# Fitting a nanobody to a DUF3106 protein

A tryptophan lay among the methionines, glutamines and charged residues of a largely helical site on our target, a DUF3106 domain-containing protein from Stenotrophomonas. What sort of binding surface would suit it?

The target sequence: SPAQREALLAPLRDRWNGADPAQRQRMLSHGQRWQSMSPEERDKARRGLRRFEHMSPEQREQARALFGQMRDLSPTQRDAMRERWSQMTADERREWVRDNPPPAKPR

The starting binder, a 116-residue nanobody: QVQLVESGGGLVQPGGRLRLSCAASGFTGKIKLMQWYRQSPGTERELVAAISISFGIPDYGDSVKGRFTISRDNAKTTVYLEMNSLKPEDTATYYCSAKAGGTRYWGRGTQVTVSS

Structure prediction before any mutation:
């Protein structure tokens, strides 16, 4: 929707408008990097950005907790954990995160 | 103090079965992963099975897949290794391992001997 598009674009626009020349140069280099990506790489990045932007603070905490558990697992275990997670209700996810909180906050 | 205590080892004939247990105690943080390793004299330790504690999701080494089953109790402090169709090559000291807070802990081991 237009509101969703504005929520996506407004932070970048505000950042640009308030940025000094060095900050703007960094923003331009990120844009150039995006343009050099393959279609597949851009598609992956776009999907990741959309998912992140749609997460509530609670969902972001849940993602951090789940990722923290997956770091020490085999690829087979990670796939199974993702599948199990996808089948869980919101209440089940909240209970799990309560018992398995994310690691100490990075920033 | 942190402890991992294995039990259930012994002498068994080929084709037999055993059930190993590993009880964890004294951990202040959540255990994320528990594993069984084994080692024969003159060899490196070999990963046998692993289980994620939070979801109970297992994985196995190729040599034991289909014959061994790892599980955990409801309290999530004990893991088991059900060993079926045992072979002489399964003879080893079996060690329990746990990862908590980025640190790996080891038990003292339990001997499994499969001999005709």
């Amino acid at each position: 929707s237009p509101a969703q598009r504005e929520a996506l674009l407004a932070p970048l626009r505000d950042r640009w408008n308030g940025a000094d020349p060095a900050q703007r140069q960094r923003m331009l280099s990120h844009g150039q990097r995006w343009q050099s990506m393959s279609p597949e790489e851009r598609d992956k990045a776009r999907r990741g950005l959309r998912r992140f932007e749609h997460m509530s603070p609670e969902q972001r905490e849940q993602a951090r907790a789940l990722f923290g558990q997956m770091r020490d697992l085999s690829p087979t275990q990670r796939d199974a954990m993702r599948e199990r997670w996808s089948q869980m209700t919101a209440d089940e996810r909240r209970e799990w995160v309560r018992d398995n909180p994310p690691p100490a906050k990075p920033r | 103090q942190v402890q991992l205590v294995e039990s259930g080892g012994g002498l068994v004939q080929p084709g037999g079965r055993l059930r190993l247990s590993c009880a964890a105690s004294g951990f202040t943080g959540k255990i994320k992963l528990m594993q069984w390793y084994r080692q024969s004299p003159g060899t490196e330790r070999e990963l046998v099975a692993a289980i994620s504690i939070s979801f109970g999701i297992p994985d196995y080494g190729d040599s034991v897949k289909g014959r061994f089953t790892i599980s955990r109790d409801n309290a999530k402090t004990t893991v088991y290794l059900e060993m079926n169709s045992l072979k002489p090559e399964d003879t080893a000291t079996y060690y329990c391992s746990a990862k908590a807070g980025g640190t790996r802990y080891w038990g003292r081991g339990t001997q499994v001997t499969v001999s005709s």

All the structures and binding outcomes here were computed rather than measured. Numbering ran sequentially along each chain, not by an antibody scheme. Each step made replacements in the binder and was compared with the parent, the best design up to then.

## 1. F55I/I57T

We begin in the binder's CDR2 loop, where F55 rested against target L66, M81, R84, M88 and W96. Binder I57 lay against Q77, A80 and M81, and both residues made backbone hydrogen bonds. Replacing the pair was expected to reduce affinity sharply, and no reliable binding pose emerged. Smaller side chains probably covered this greasy patch less well.

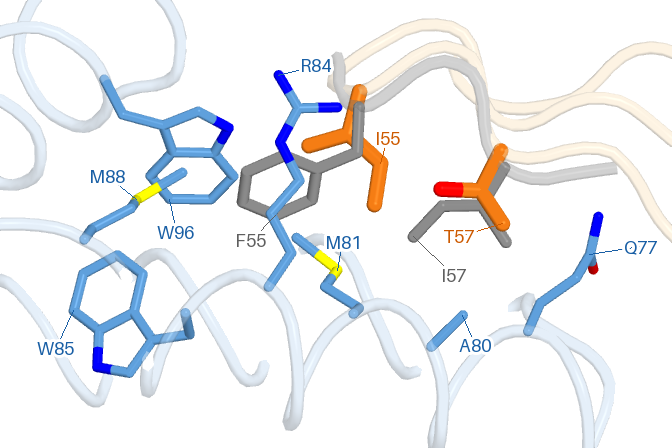
F55I/I57T near target Q77, M81, R84 and W96, with old side chains gray, new ones orange and target residues blue. These views use one predicted model apiece and draw its polar contacts as dashes; only those that persist from model to model count as bonds in the text.

## 2. I57L/D59E

This step paired a change at binder I57 with one at D59, which hydrogen-bonded to target S74 and touched Q77. Affinity was expected to fall, and the pose became uncertain. Both replacements preserved chemical character, so shape or reach may have mattered.

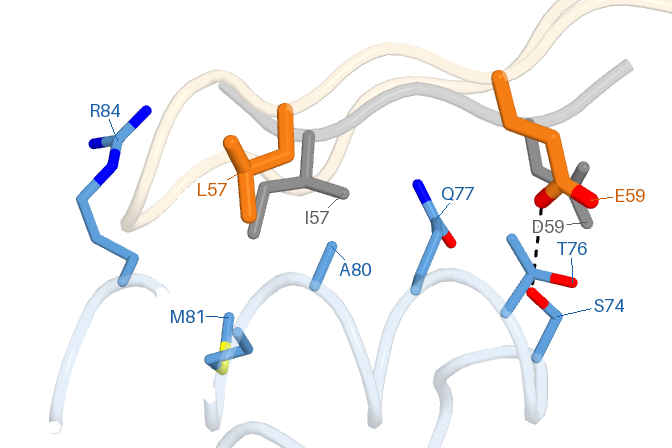
I57L/D59E beside target S74, Q77, A80 and M81.

## 3. K32L/P58H/D59H

In CDR1, binder K32 sat near the like charge of target R71. Binder P58 only grazed Q77, while D59 held S74. The prediction was a large drop in affinity, with no dependable pose. Any relief of charge repulsion was perhaps outweighed by losing D59's hydrogen bond.

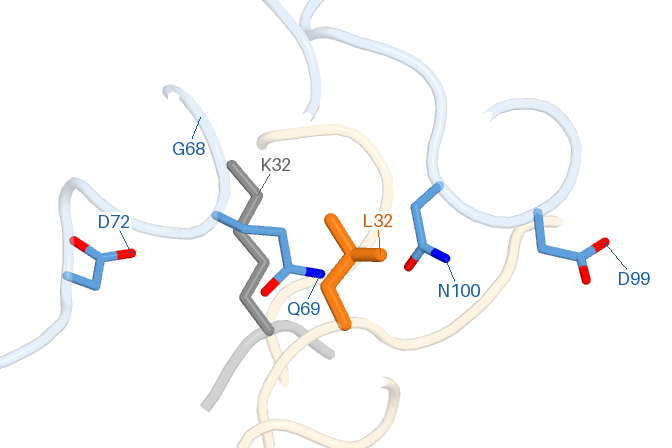
K32L near target G68, Q69 and D72.

## 4. A50V/I57R/P58L

Binder A50 and P58 scarcely reached target Q77, whereas I57 nestled against it. These replacements were expected to reduce affinity greatly. The binder could not be placed with confidence; a long, charged arginine plausibly suited the surface at A80 and M81 poorly.

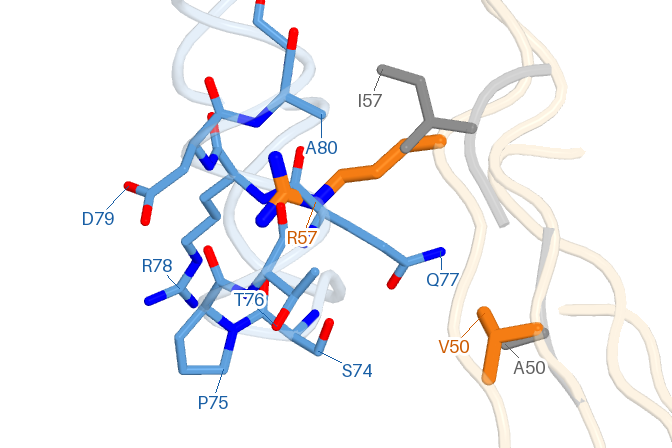
I57R and A50V laid onto the parent's pose, near target Q77, A80 and M81.

## 5. S54Y/F55K

Binder S54 hydrogen-bonded to target Q69 and touched W96, next to F55's patch. A steep loss of affinity was predicted, and the binder's position was unresolved. Tyrosine may have crowded the site, or lysine may have brought charge among the methionines.

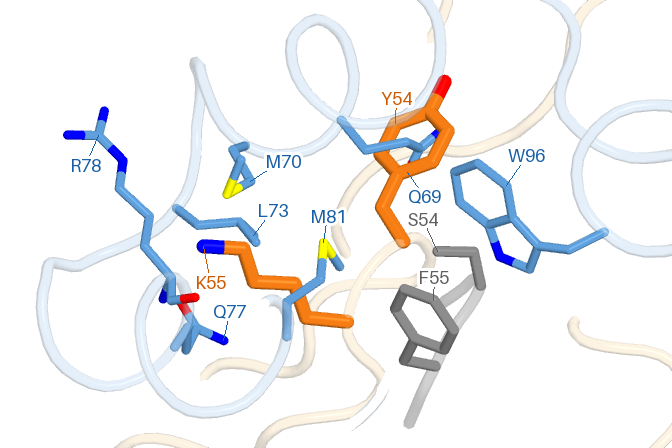
S54Y/F55K laid onto the parent's pose, near target Q69, M81 and W96.

## 6. F55S

Here the ring lying against the target's methionines and W96 was replaced on its own. That was expected to reduce affinity severely, leaving no trustworthy pose. Serine was presumably too short to reach across the patch.

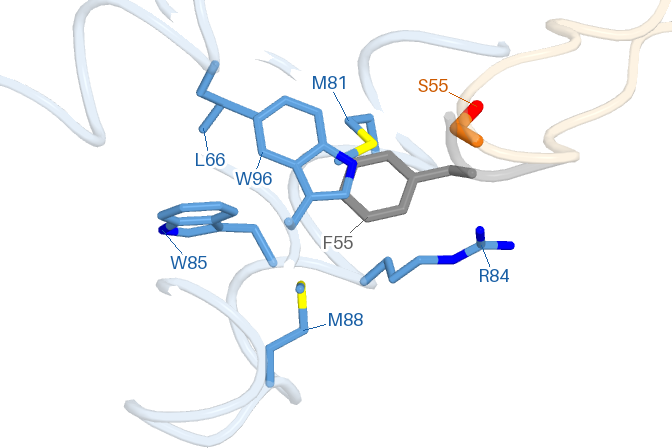
F55S facing target L66, M81, M88 and W96.

## 7. L33I/I51V/F55Q

Binder L33 leaned on target D72, I51 brushed Q77, and F55 again gave up its ring. Affinity was expected to stay about the same, so the starting design remained the parent.

I33 and V51 kept the old contacts. Q55 still touched M81 and W96, and hydrogen-bonded to target Q69, W96 and N100. Elsewhere, binder K32 gained a salt bridge to D72, while K30 lost its bond to the backbone of target D99. Glutamine's reach and polar tip may have compensated for the missing ring.

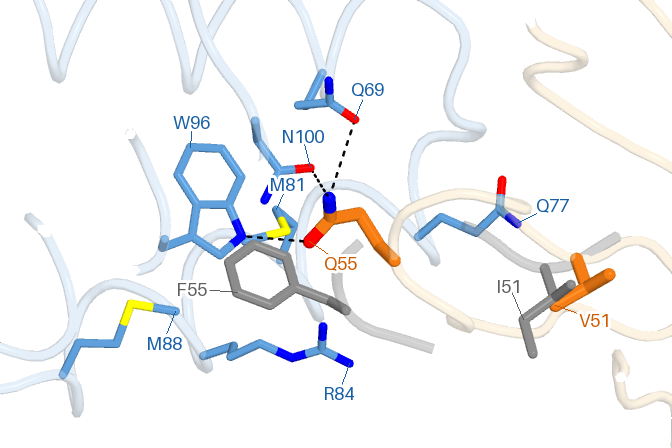
F55Q and I51V near target Q69, Q77, M81, W96 and N100.

## 8. K32Q/I57F/P58S

Binder K32 still neighboured target R71, I57 lay along the helix at A80, and P58 skimmed Q77. Much weaker binding was expected, and no convincing pose appeared. Phenylalanine may have been too bulky, or losing proline may have loosened the loop.

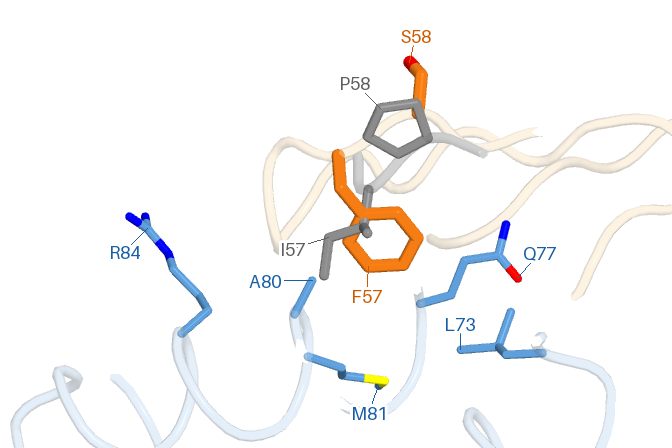
I57F/P58S beside target Q77, A80 and M81.

## 9. I51W/S54T/K99S

Binder I51 hardly met the target, S54 bonded to Q69, and K99 in CDR3 formed a salt bridge with D72. The trio was expected to reduce affinity heavily. Without a credible pose, the lost charge pair and the added bulk both remained suspects.

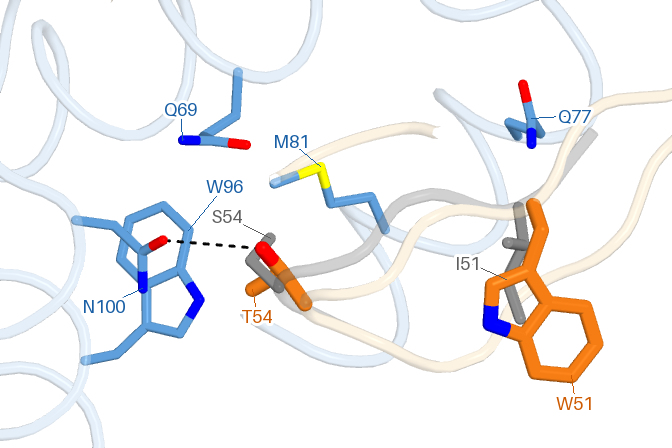
S54T and I51W near target Q69, Q77 and W96.

## 10. I51R/S54I/D59N

This step altered the peripheral I51 and the binder's hydrogen-bond partners for target Q69 and S74. Predicted affinity plunged, and the pose was unsettled. Isoleucine lacked serine's hydroxyl and asparagine lacked aspartate's charge, but no single cause could be isolated.

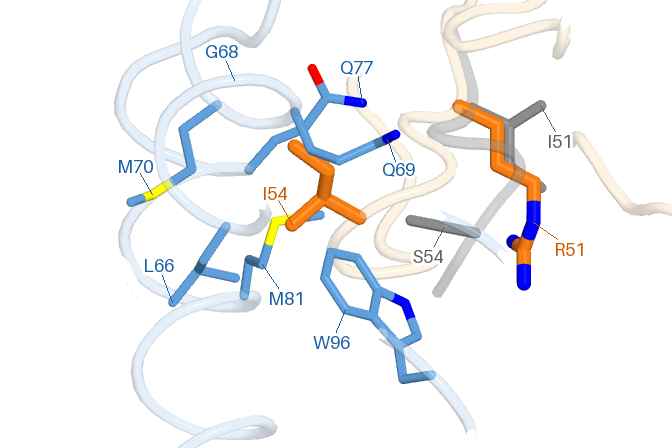
S54I and I51R laid onto the parent's pose, near target Q69, Q77 and W96.

## 11. S52H

Binder S52 touched target L73. Histidine there was expected to enhance affinity, and this design became the parent.

H52 kept L73, reached M81 and hydrogen-bonded to Q69. Binder S54 switched its hydrogen bond from Q69 to W96, K32 formed a salt bridge with D72, and K30 settled against target D99. A longer polar side chain apparently filled space that serine had left open.

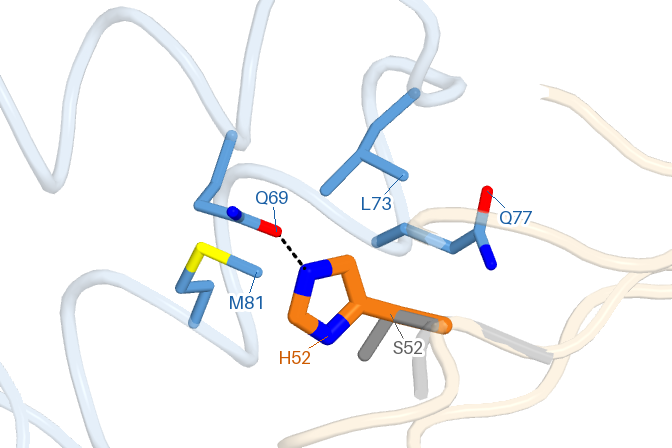
S52H among target Q69, L73 and M81.

## 12. K30E

Next came binder K30, resting on target D99. Reversing its charge was expected to reduce affinity, so the parent stayed. E30 made only glancing contact with D99, and binder F55 lost its packing against R84. Repulsion between the two acids was the likely reason.

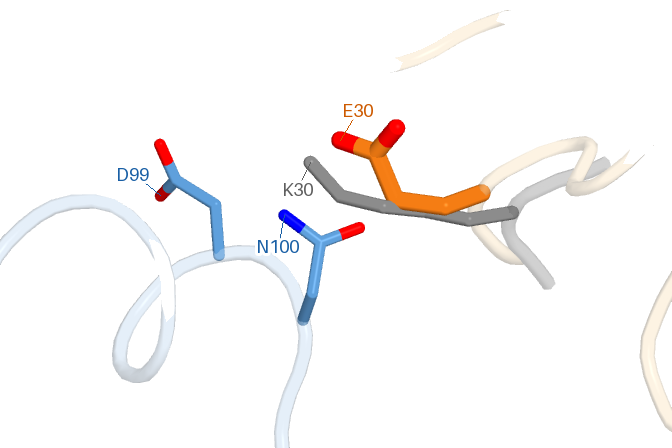
K30E beside target D99 and N100.

## 13. K32S/F55Y/D59N

In this parent, binder K32 bonded to target G68's backbone and paired with D72. F55 covered the methionine patch, and D59 bonded to S74. A major loss of affinity was expected, with no secure pose. Disturbing three anchors together left the cause unclear.

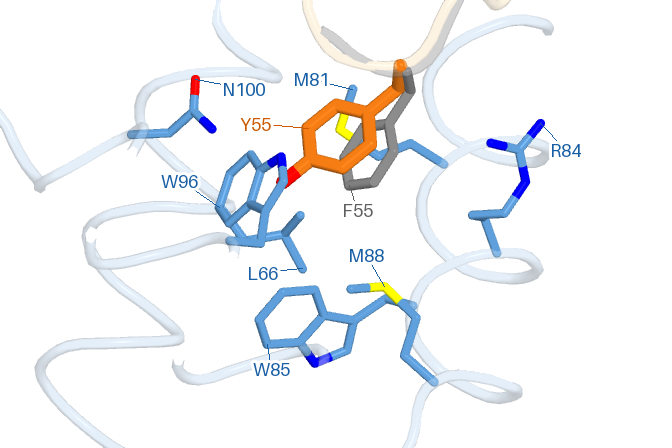
F55Y laid onto the parent's pose, near target M81, M88 and W96.

## 14. A50E/G101Y

Binder A50 made only faint contact with target Q77, and G101 in CDR3 had no lasting partner. Together, the replacements were expected to enhance affinity, and both were carried forward.

Y101 lay against target G68 and P103 and hydrogen-bonded to Q69, while E50 just reached S74 and Q77. Binder K32 lost its salt bridge, and K30 left target D99. The tyrosine's added surface was a plausible explanation, although it was never tried alone.

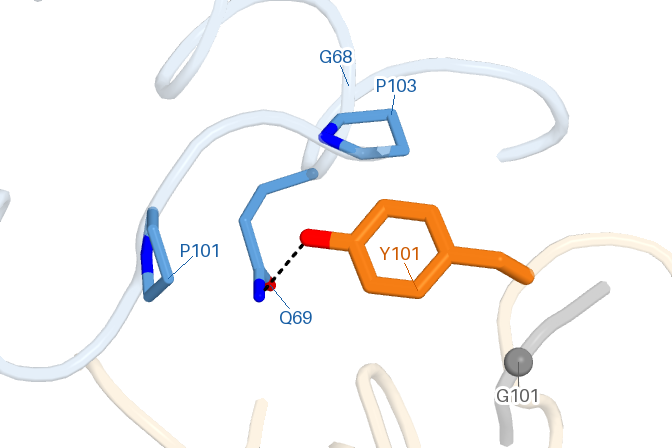
G101Y near target G68, Q69, P101 and P103.

## 15. H52E/K99H/G102D

Binder H52 engaged target Q69 and M81, K99 bonded to D72's backbone, and G102 had no stable contact. Higher affinity was expected from this combination, which became the parent.

E52 retained both contacts and regained L73, H99 rested on D72, and D102 formed a salt bridge with target R71. Binder K32 recovered its bridge to D72. Better charge matching may explain the gain, though the three replacements could not be separated.

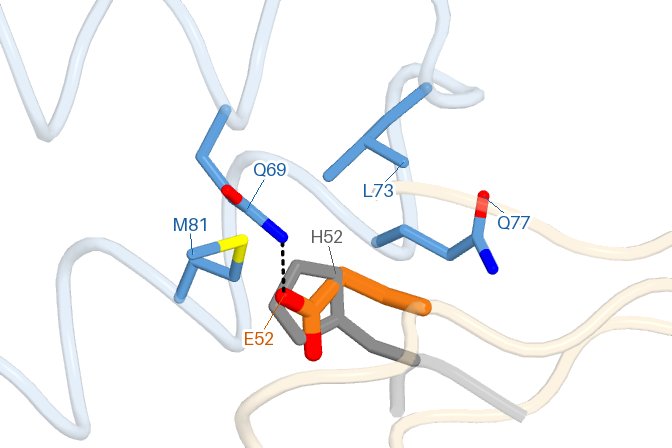
H52E among target Q69, L73 and M81.

## 16. L33V/S54W

Binder L33 lay against target D72 and L73, while S54 touched and hydrogen-bonded to W96. Changing both was expected to reduce affinity drastically, and neither replacement was kept.

V33 all but lost its contacts. W54 pressed against target W96 and D99 without the hydrogen bond, and binder K32 and Y101 lost bonds to the target's backbone. The large ring may have displaced the loops while the shorter valine left a gap.

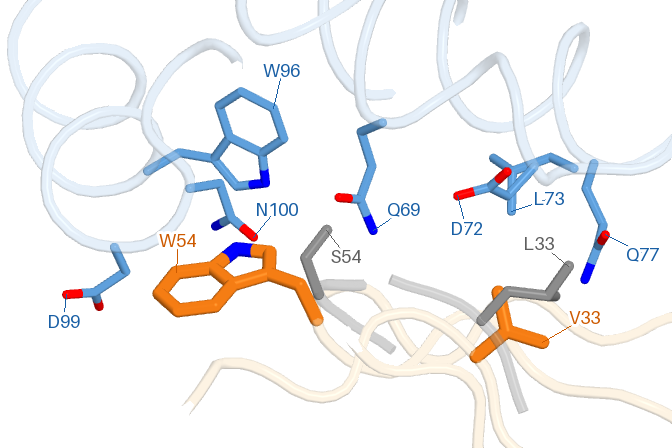
L33V/S54W near target D72, L73, W96 and D99.

## What this target wants from a binder

The best design came from step 15 and carried A50E/S52E/K99H/G101Y/G102D relative to the start. Its predicted affinity was far higher, and its modelled interface was moderately confident.

Its sequence: QVQLVESGGGLVQPGGRLRLSCAASGFTGKIKLMQWYRQSPGTERELVAEIEISFGIPDYGDSVKGRFTISRDNAKTTVYLEMNSLKPEDTATYYCSAHAYDTRYWGRGTQVTVSS

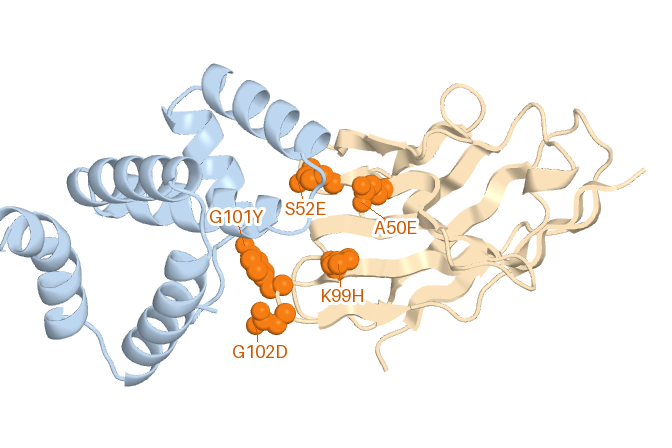
The final complex, with the target pale blue, the binder pale orange and side chains that differ from the start as orange spheres.

The predictions favored a CDR2 core with F55 against target M81, R84, M88 and W96, and I57 against Q77, A80 and M81. Glutamine was tolerated at 55 in one combination, apparently through hydrogen bonding. Binder position 52 suited a longer polar side chain reaching Q69 and M81, while small S54 and acidic D59 bonded to target W96 and S74.

Around that core, they favored complementary charges, with binder K32 facing target D72 and binder D102 facing target R71. Binder L33 covered D72 and L73, and Y101 extended the interface to target P103.

The clearest things to avoid were serine at binder position 55 and glutamate at 30, each tried alone. Every variant that altered binder S54, I57 or D59 was also predicted to bind more weakly, although those replacements always came with others.